Scientist: The target is a transcription regulator from Bacillota: MGMEYFGDKLRALRMEKKLTQNDLAARLGIVGASVSSYEKNKQYPSVEVLIQLCQTFDVSADYLLGLSDDKNFNTSTLTEEQLQIVLRLINEFEQSNVLKER

The starting binder is a nanobody, numbered sequentially along its chain: QVQLVESGGGLVQAGGSLRLSCAASGRIPSTAYFGWFRQAPGKEREFVAVVNWSTGRADYAHSVKGRFTISRDNAKNTVYLQMNSLKPEDTAVYYCAVDSDGTDFEVDGYWGQGTQVTVSS

The predicted pose of the binder on its target:
């Protein structure tokens, strides 16, 4: 499941819009260090920030979360509750994968 | 300091193909990213493609996805851009760039001198 590429996808989208990490952080109302953490897969954004990223880059949450390779597939029609379920599922899979590597 | 030399540019008919090369000299840290950018006359330089030096993962601007492929050869310190199905709007000077941490190529990157690609209709 494709969260391992979240940071690379975010970086590419940011570069295509000609934004620095600080420029993107300003648009999101966060600090540049948070954007750097997202792009290095050290931290994942909150649901609120994820929605802002989808809006900023006109891409689906499915694309950013690795549920689809198609940028035009859009989860903007999901309720917040439905999106929380998707994010929780991804987190559960990542936790399971970490335990297997131990 | 890293020095980058692009090659492979030229004149090609629409629908044709070109392969650009970017030879790097100097030490390339494992955290580095290489990118291809392009600048058409009278326009700002724009992102085309990026590759993670250590993993080979690539990402593309939407305007070139499916037509262009970036790749790297660690043994040769070389990055490539295979450009297929070329269109007149792909006409530009193409630049190779490297950034040690892959943060902001425009701020912290090292750039080549560029190679001209001209696509005639």

Every structure and binding effect here is a computed prediction, not a measurement.

How would you rate D59→H + V107→Y as a change to the binder?

Colleague: Harmful, by prediction. Binder D59, in CDR2, rests against target A12, close to the like charge of target D8, while binder V107 has no stable contact. Removing that acid might seem helpful, but the candidate cannot be placed reliably on the target, so the cause is unclear. The starting design remains the baseline.

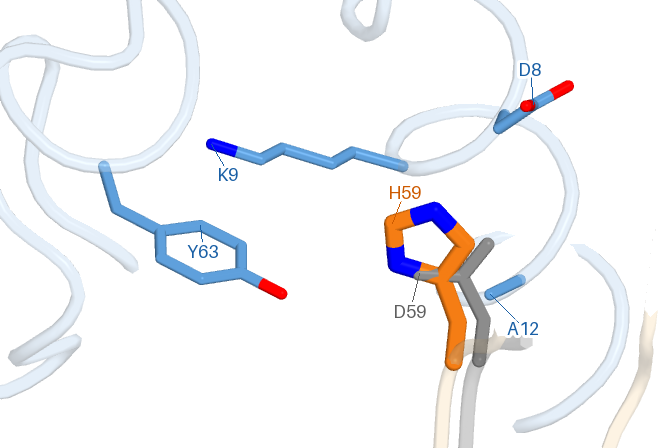
D59→H near target D8, K9 and A12, with the old side chain gray, the new one orange and target residues blue. These views use one predicted model apiece and draw its polar contacts as dashes; the text counts only contacts that most of the models share.

Scientist: What happens to predicted affinity with R57→K + D59→H?

Colleague: It falls, and the baseline stays. Binder R57 lies against target Y5 and D8, forming a salt bridge with the latter. Lysine keeps the charge but lacks arginine's flat end, and no convincing binding mode emerges. Both candidates so far contain H59, though neither isolates it.

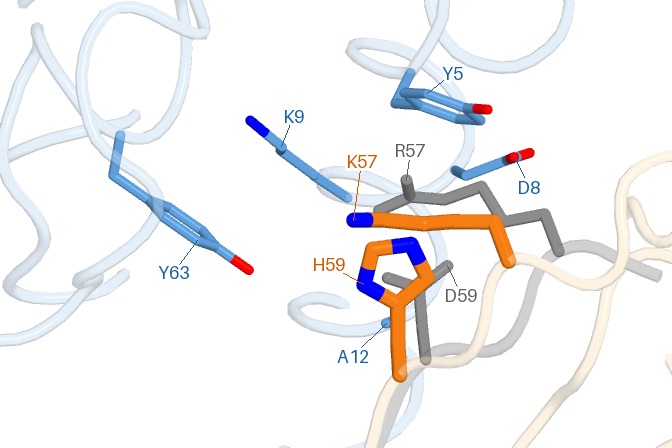
R57→K + D59→H beside target Y5, D8 and A12.

Scientist: Is the D59→E + D104→R variant a weaker or stronger partner?

Colleague: Weaker, the prediction suggests, so it is dropped. Binder D104, in CDR3, forms a salt bridge with target R14, touches T20 and hydrogen-bonds to the Q21 backbone. The new geometry is uncertain, but arginine could repel target R14, and glutamate at binder position 59 would keep a negative charge near target D8.

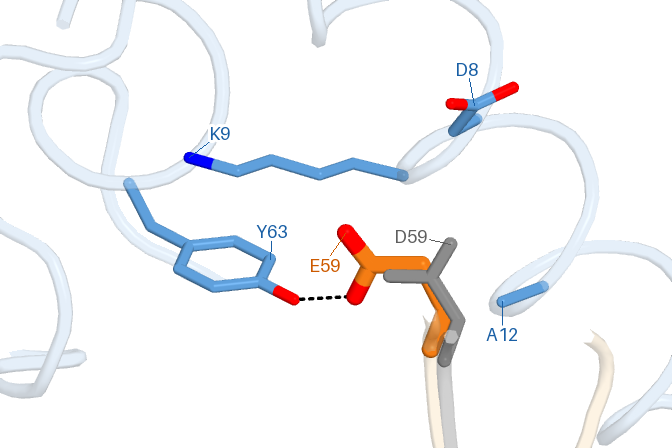
D59→E with target D8, K9 and A12.

Scientist: Which way does binding move with G102→W + D104→H?

Colleague: Downward: modelled binding deteriorates, and the baseline stands. Binder G102 hydrogen-bonds through its backbone to target R11. Tryptophan may crowd that loop, while histidine removes the acid facing target R14. Without a dependable structure, both explanations are tentative.

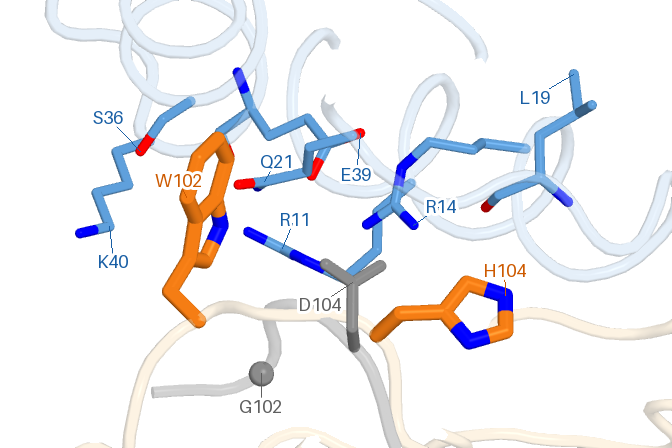
G102→W + D104→H laid onto the earlier design's pose, near target R11, R14 and Q21.

Scientist: Does R57→Y + D59→W make this a better binder?

Colleague: Yes, it is predicted to, and this becomes the baseline. Binder Y57 gives up the salt bridge but lies against target Y5, D8 and K9, while binder W59 covers target R11, A12 and M15. Binder N52 and T55 gain hydrogen bonds to target D8, although binder H62 loses its backbone bond to target E16. Broad rings probably suit this helical surface, and losing the repulsion at position 59 may help too. The credit belongs to the pair.

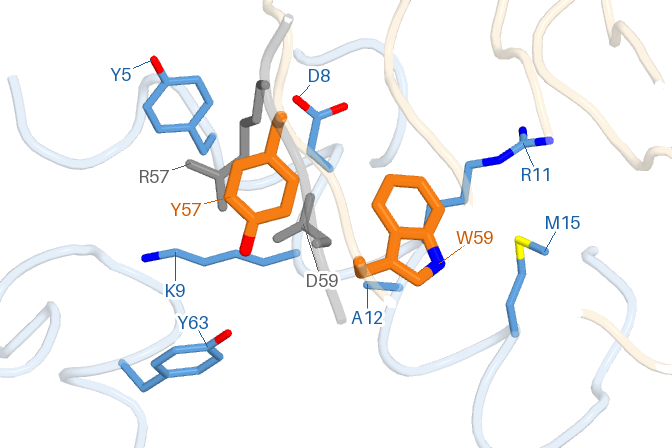
R57→Y + D59→W among target Y5, D8, K9, R11, A12 and M15.

Scientist: How does Y33→H + N52→K rate on that baseline?

Colleague: Most likely very harmful to predicted binding, so it is not kept. Binder Y33, in CDR1, hydrogen-bonds to target D8 and leans on R11; histidine bonds to R11 instead. Binder K52 replaces a hydrogen bond to target D8 with a salt bridge, but binder T55 and Y57 lose their contacts with that acid, and binder W59 shifts off target R11. The rearrangement may cost more than the salt bridge provides.

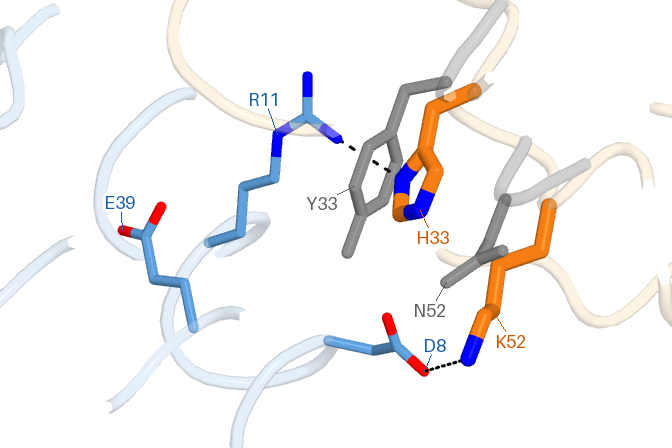
Y33→H + N52→K near target D8, R11 and E39.

Scientist: Describe the effect of V50→I + F105→M on affinity.

Colleague: Predicted affinity falls, leaving the baseline in place. Binder V50 and F105 both press against target M15. Isoleucine maintains its contact, but the new methionine finds no lasting partner, and binder T103 slips off target Q21. Losing the rigid ring is a plausible cause, though isoleucine could contribute.

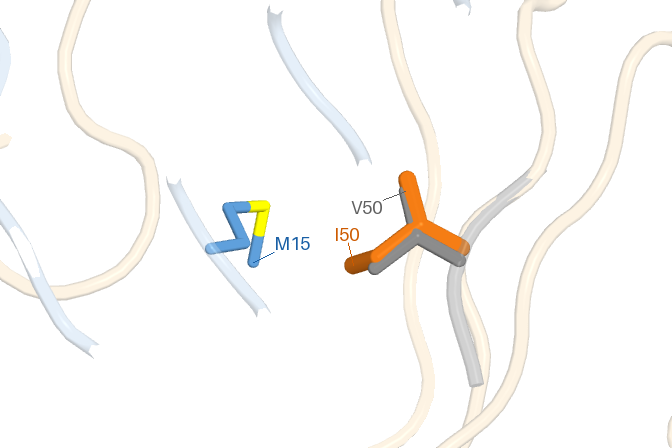
V50→I beside target M15.

Scientist: Is Y33→D + F105→S a stronger or weaker partner?

Colleague: Much weaker, as modelled, and it is discarded. The candidate has no trustworthy placement. It removes the binder's rings from target R11 and M15, and may bring another acid close to target D8, any of which could hurt.

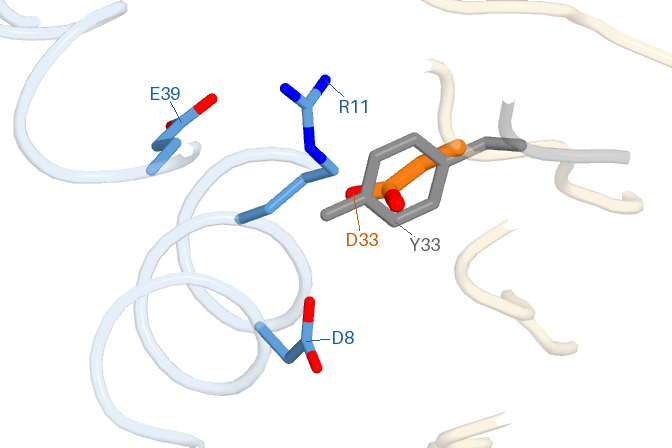
Y33→D with target D8, R11 and E39.

Scientist: In which direction does W59→M + T103→N take binding?

Colleague: Neither: computed binding is about the same, so the baseline keeps W59 and T103. Methionine touches target D8, K9 and A12, leaving R11 and M15. Binder N103 preserves the backbone bonds to target R11 and R14 and adds hydrogen bonds to S36 and K40. Elsewhere, binder E44 gains a salt bridge to target K18, while binder D99 loses one to target R11. Gains and losses may cancel.

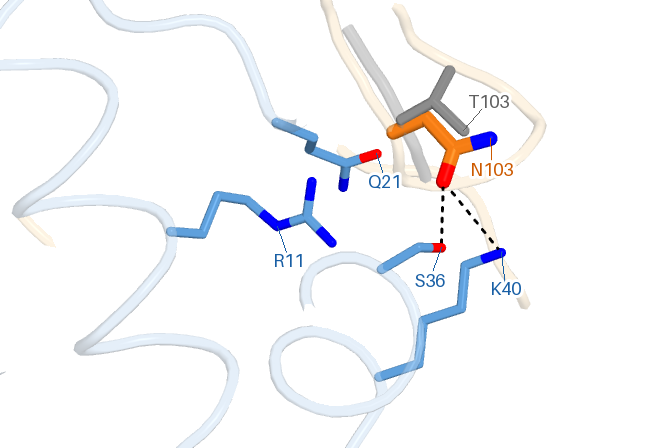
T103→N among target R11, Q21, S36 and K40.

Scientist: Does Y33→L + Y57→W improve the binder?

Colleague: No, it is predicted to be far worse, and the baseline holds. Leucine cannot make binder Y33's hydrogen bond to target D8, and tryptophan may be too bulky beside target Y5 and K9. The modelled complex is too uncertain to tell which matters.

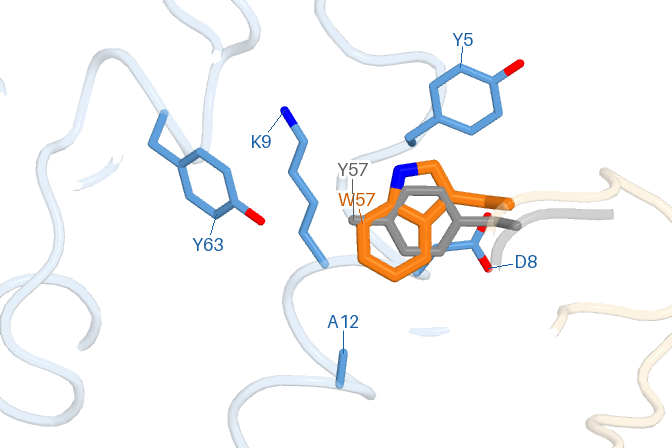
Y57→W near target Y5, D8, K9 and Y63.

Scientist: How would you rate Y33→H + T55→R?

Colleague: Strongly harmful, by prediction, so neither is retained. Binder Y33 and T55 both hydrogen-bond to target D8, and replacing them leaves no reliable binding mode. As with the K52 candidate, offering that acid a positive charge does not ensure a gain, though both candidates also carry H33.

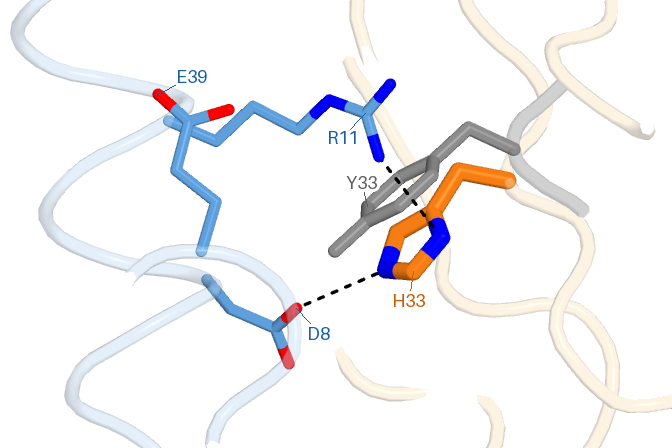
Y33→H beside target D8, R11 and E39.

Scientist: How does affinity respond to T31→D + D101→A?

Colleague: Predicted affinity rises, and both changes join the baseline. Binder T31 has no consistent contact, whereas D31 just grazes target K40. Binder position 101 bonds to that lysine through its backbone, which alanine preserves, while binder G102 loses its backbone bond to target R11. Moving the acid from CDR3 to CDR1 may suit the lysine, but the contacts do not clearly explain the gain.

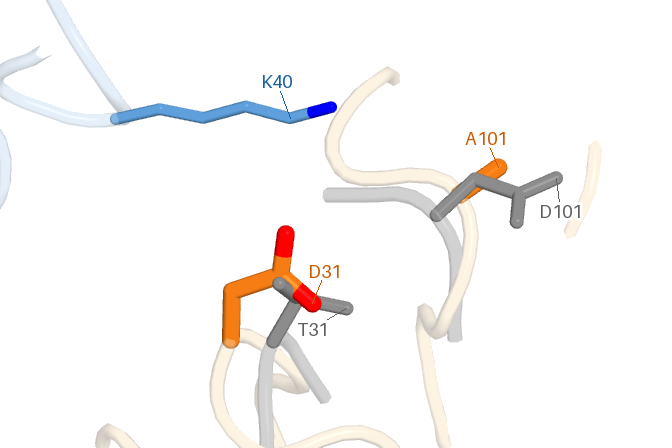
T31→D + D101→A around target K40.

Scientist: Is the T103→L + D104→N variant weaker or stronger?

Colleague: Far weaker, it appears from the prediction, and it is set aside. Binder L103 touches target R11 but loses threonine's backbone bonds to R11 and R14. Binder N104 keeps none of aspartate's hold on target R14, T20 and Q21, and binder D99 loses its salt bridge. Since asparagine is about the size of aspartate, charge may matter here, although leucine could also displace the loop.

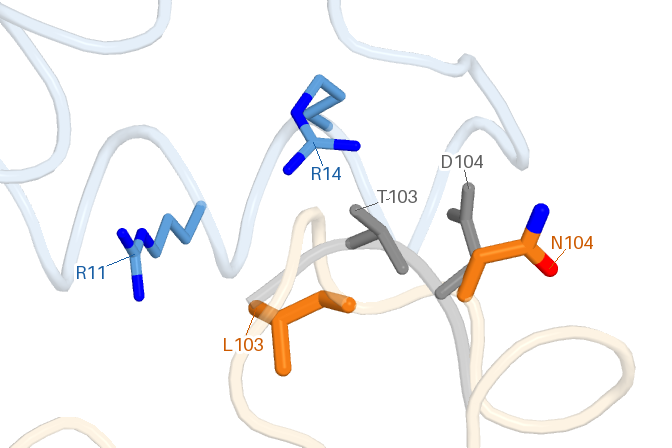
T103→L + D104→N near target R11 and R14, with the old binder laid onto the new pose.

Scientist: Which way does binding go with Y33→N + A101→Y?

Colleague: There is no clear predicted shift, so the baseline stays. Binder N33 loses the bond to target D8 and only brushes R11. Binder Y101 trades the backbone bond to target K40 for a glancing contact, and binder T103 loses its bond to target R14. Those losses do not explain the even outcome, but binder Y33 is evidently replaceable in this pairing.

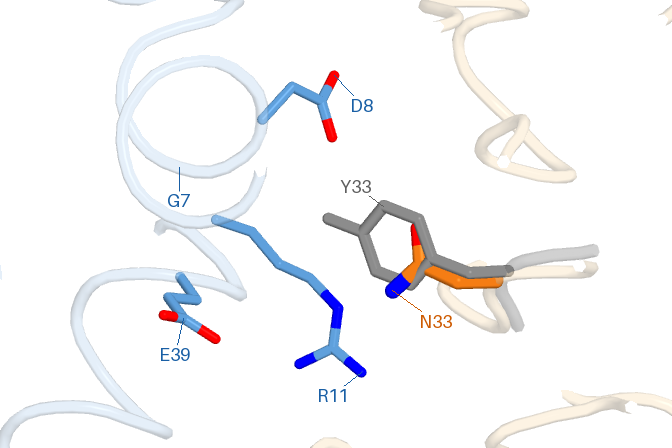
Y33→N with target G7, D8, R11 and E39.

Scientist: Does Y57→R + A101→D make a better binder?

Colleague: No, a much worse one is predicted, and the baseline is unchanged. Both changes restore starting residues, yet no credible placement results. Arginine may fit poorly against target Y5, D8 and K9 now that the binder has W59, or binder D101 may conflict with its own D31 near target K40. A residue's value seems to depend on its neighbours.

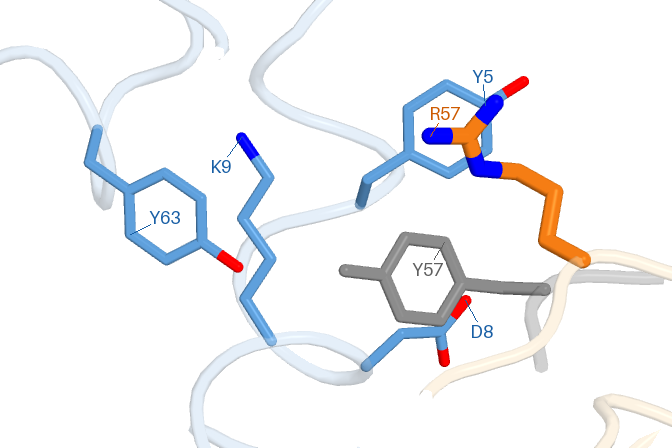
Y57→R beside target Y5, D8, K9 and Y63.

Scientist: How does N52→D + T103→Q rate?

Colleague: Beneficial, by prediction, and it becomes the baseline. Binder D52 still touches target D8, but exchanges a hydrogen bond for a nearby like charge. Binder Q103 keeps the backbone bond to target R11 and loses that to R14. Neither looks favorable locally, so the benefit may be indirect. Binder Y57 gains a hydrogen bond to target Y63, binder W59 reaches target D8, and binder Y33 gives up its bond to that acid while settling against target K40.

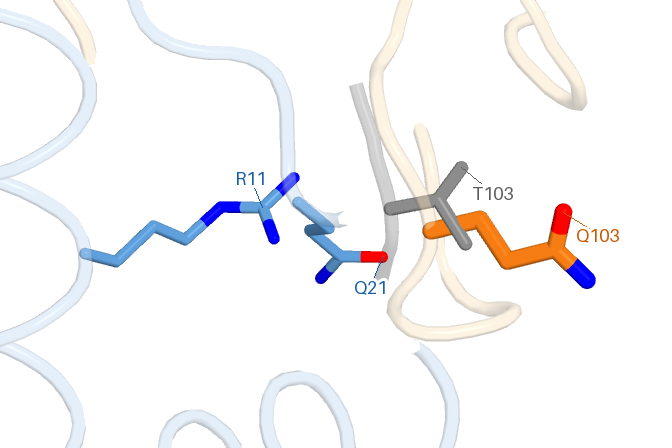
T103→Q near target R11 and Q21.

Scientist: Which design is best overall?

Colleague: The one carrying T31→D + N52→D + R57→Y + D59→W + D101→A + T103→Q. It is predicted to bind far better than the start, with a confidently modelled interface.

Its sequence is: QVQLVESGGGLVQAGGSLRLSCAASGRIPSDAYFGWFRQAPGKEREFVAVVDWSTGYAWYAHSVKGRFTISRDNAKNTVYLQMNSLKPEDTAVYYCAVDSAGQDFEVDGYWGQGTQVTVSS

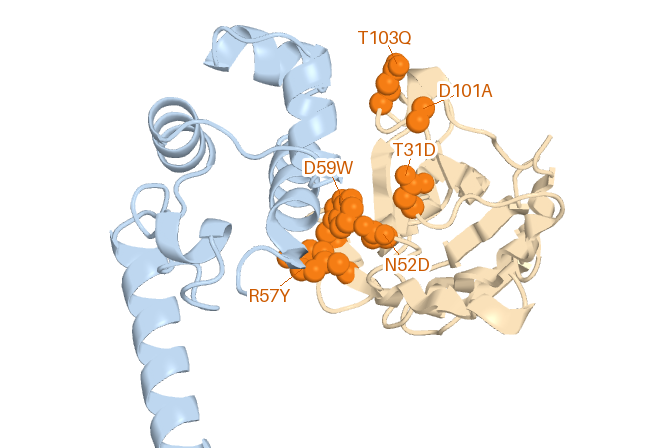
The whole final complex, with the target pale blue, the binder pale orange and side chains that differ from the start as orange spheres.

Scientist: What does this target want from a binder?

Colleague: The predictions favor aromatic side chains in CDR2, with binder Y57 and W59 spread over the target's helical surface from Y5 to M15. Methionine at 59 is tolerated alongside N103. Hydrophobic binder F47, V50 and F105 gather around target M15.

They also favor acids facing the target's basic residues: binder D104 at target R14, binder D99 at target R11, and binder D31 at target K40. The CDR3 backbone supplies hydrogen bonds, with glycine at 102 and a neutral polar side chain at 103.

They argue against replacing binder D104, F105 or Y57, since every candidate doing so fares worse. Binder Y33 deserves caution, as only the N33 + Y101 pairing holds level. Charge alone is a poor guide around target D8, where candidates adding a base lose and one adding an acid wins. All changes come in pairs, so these single-position preferences remain inferences.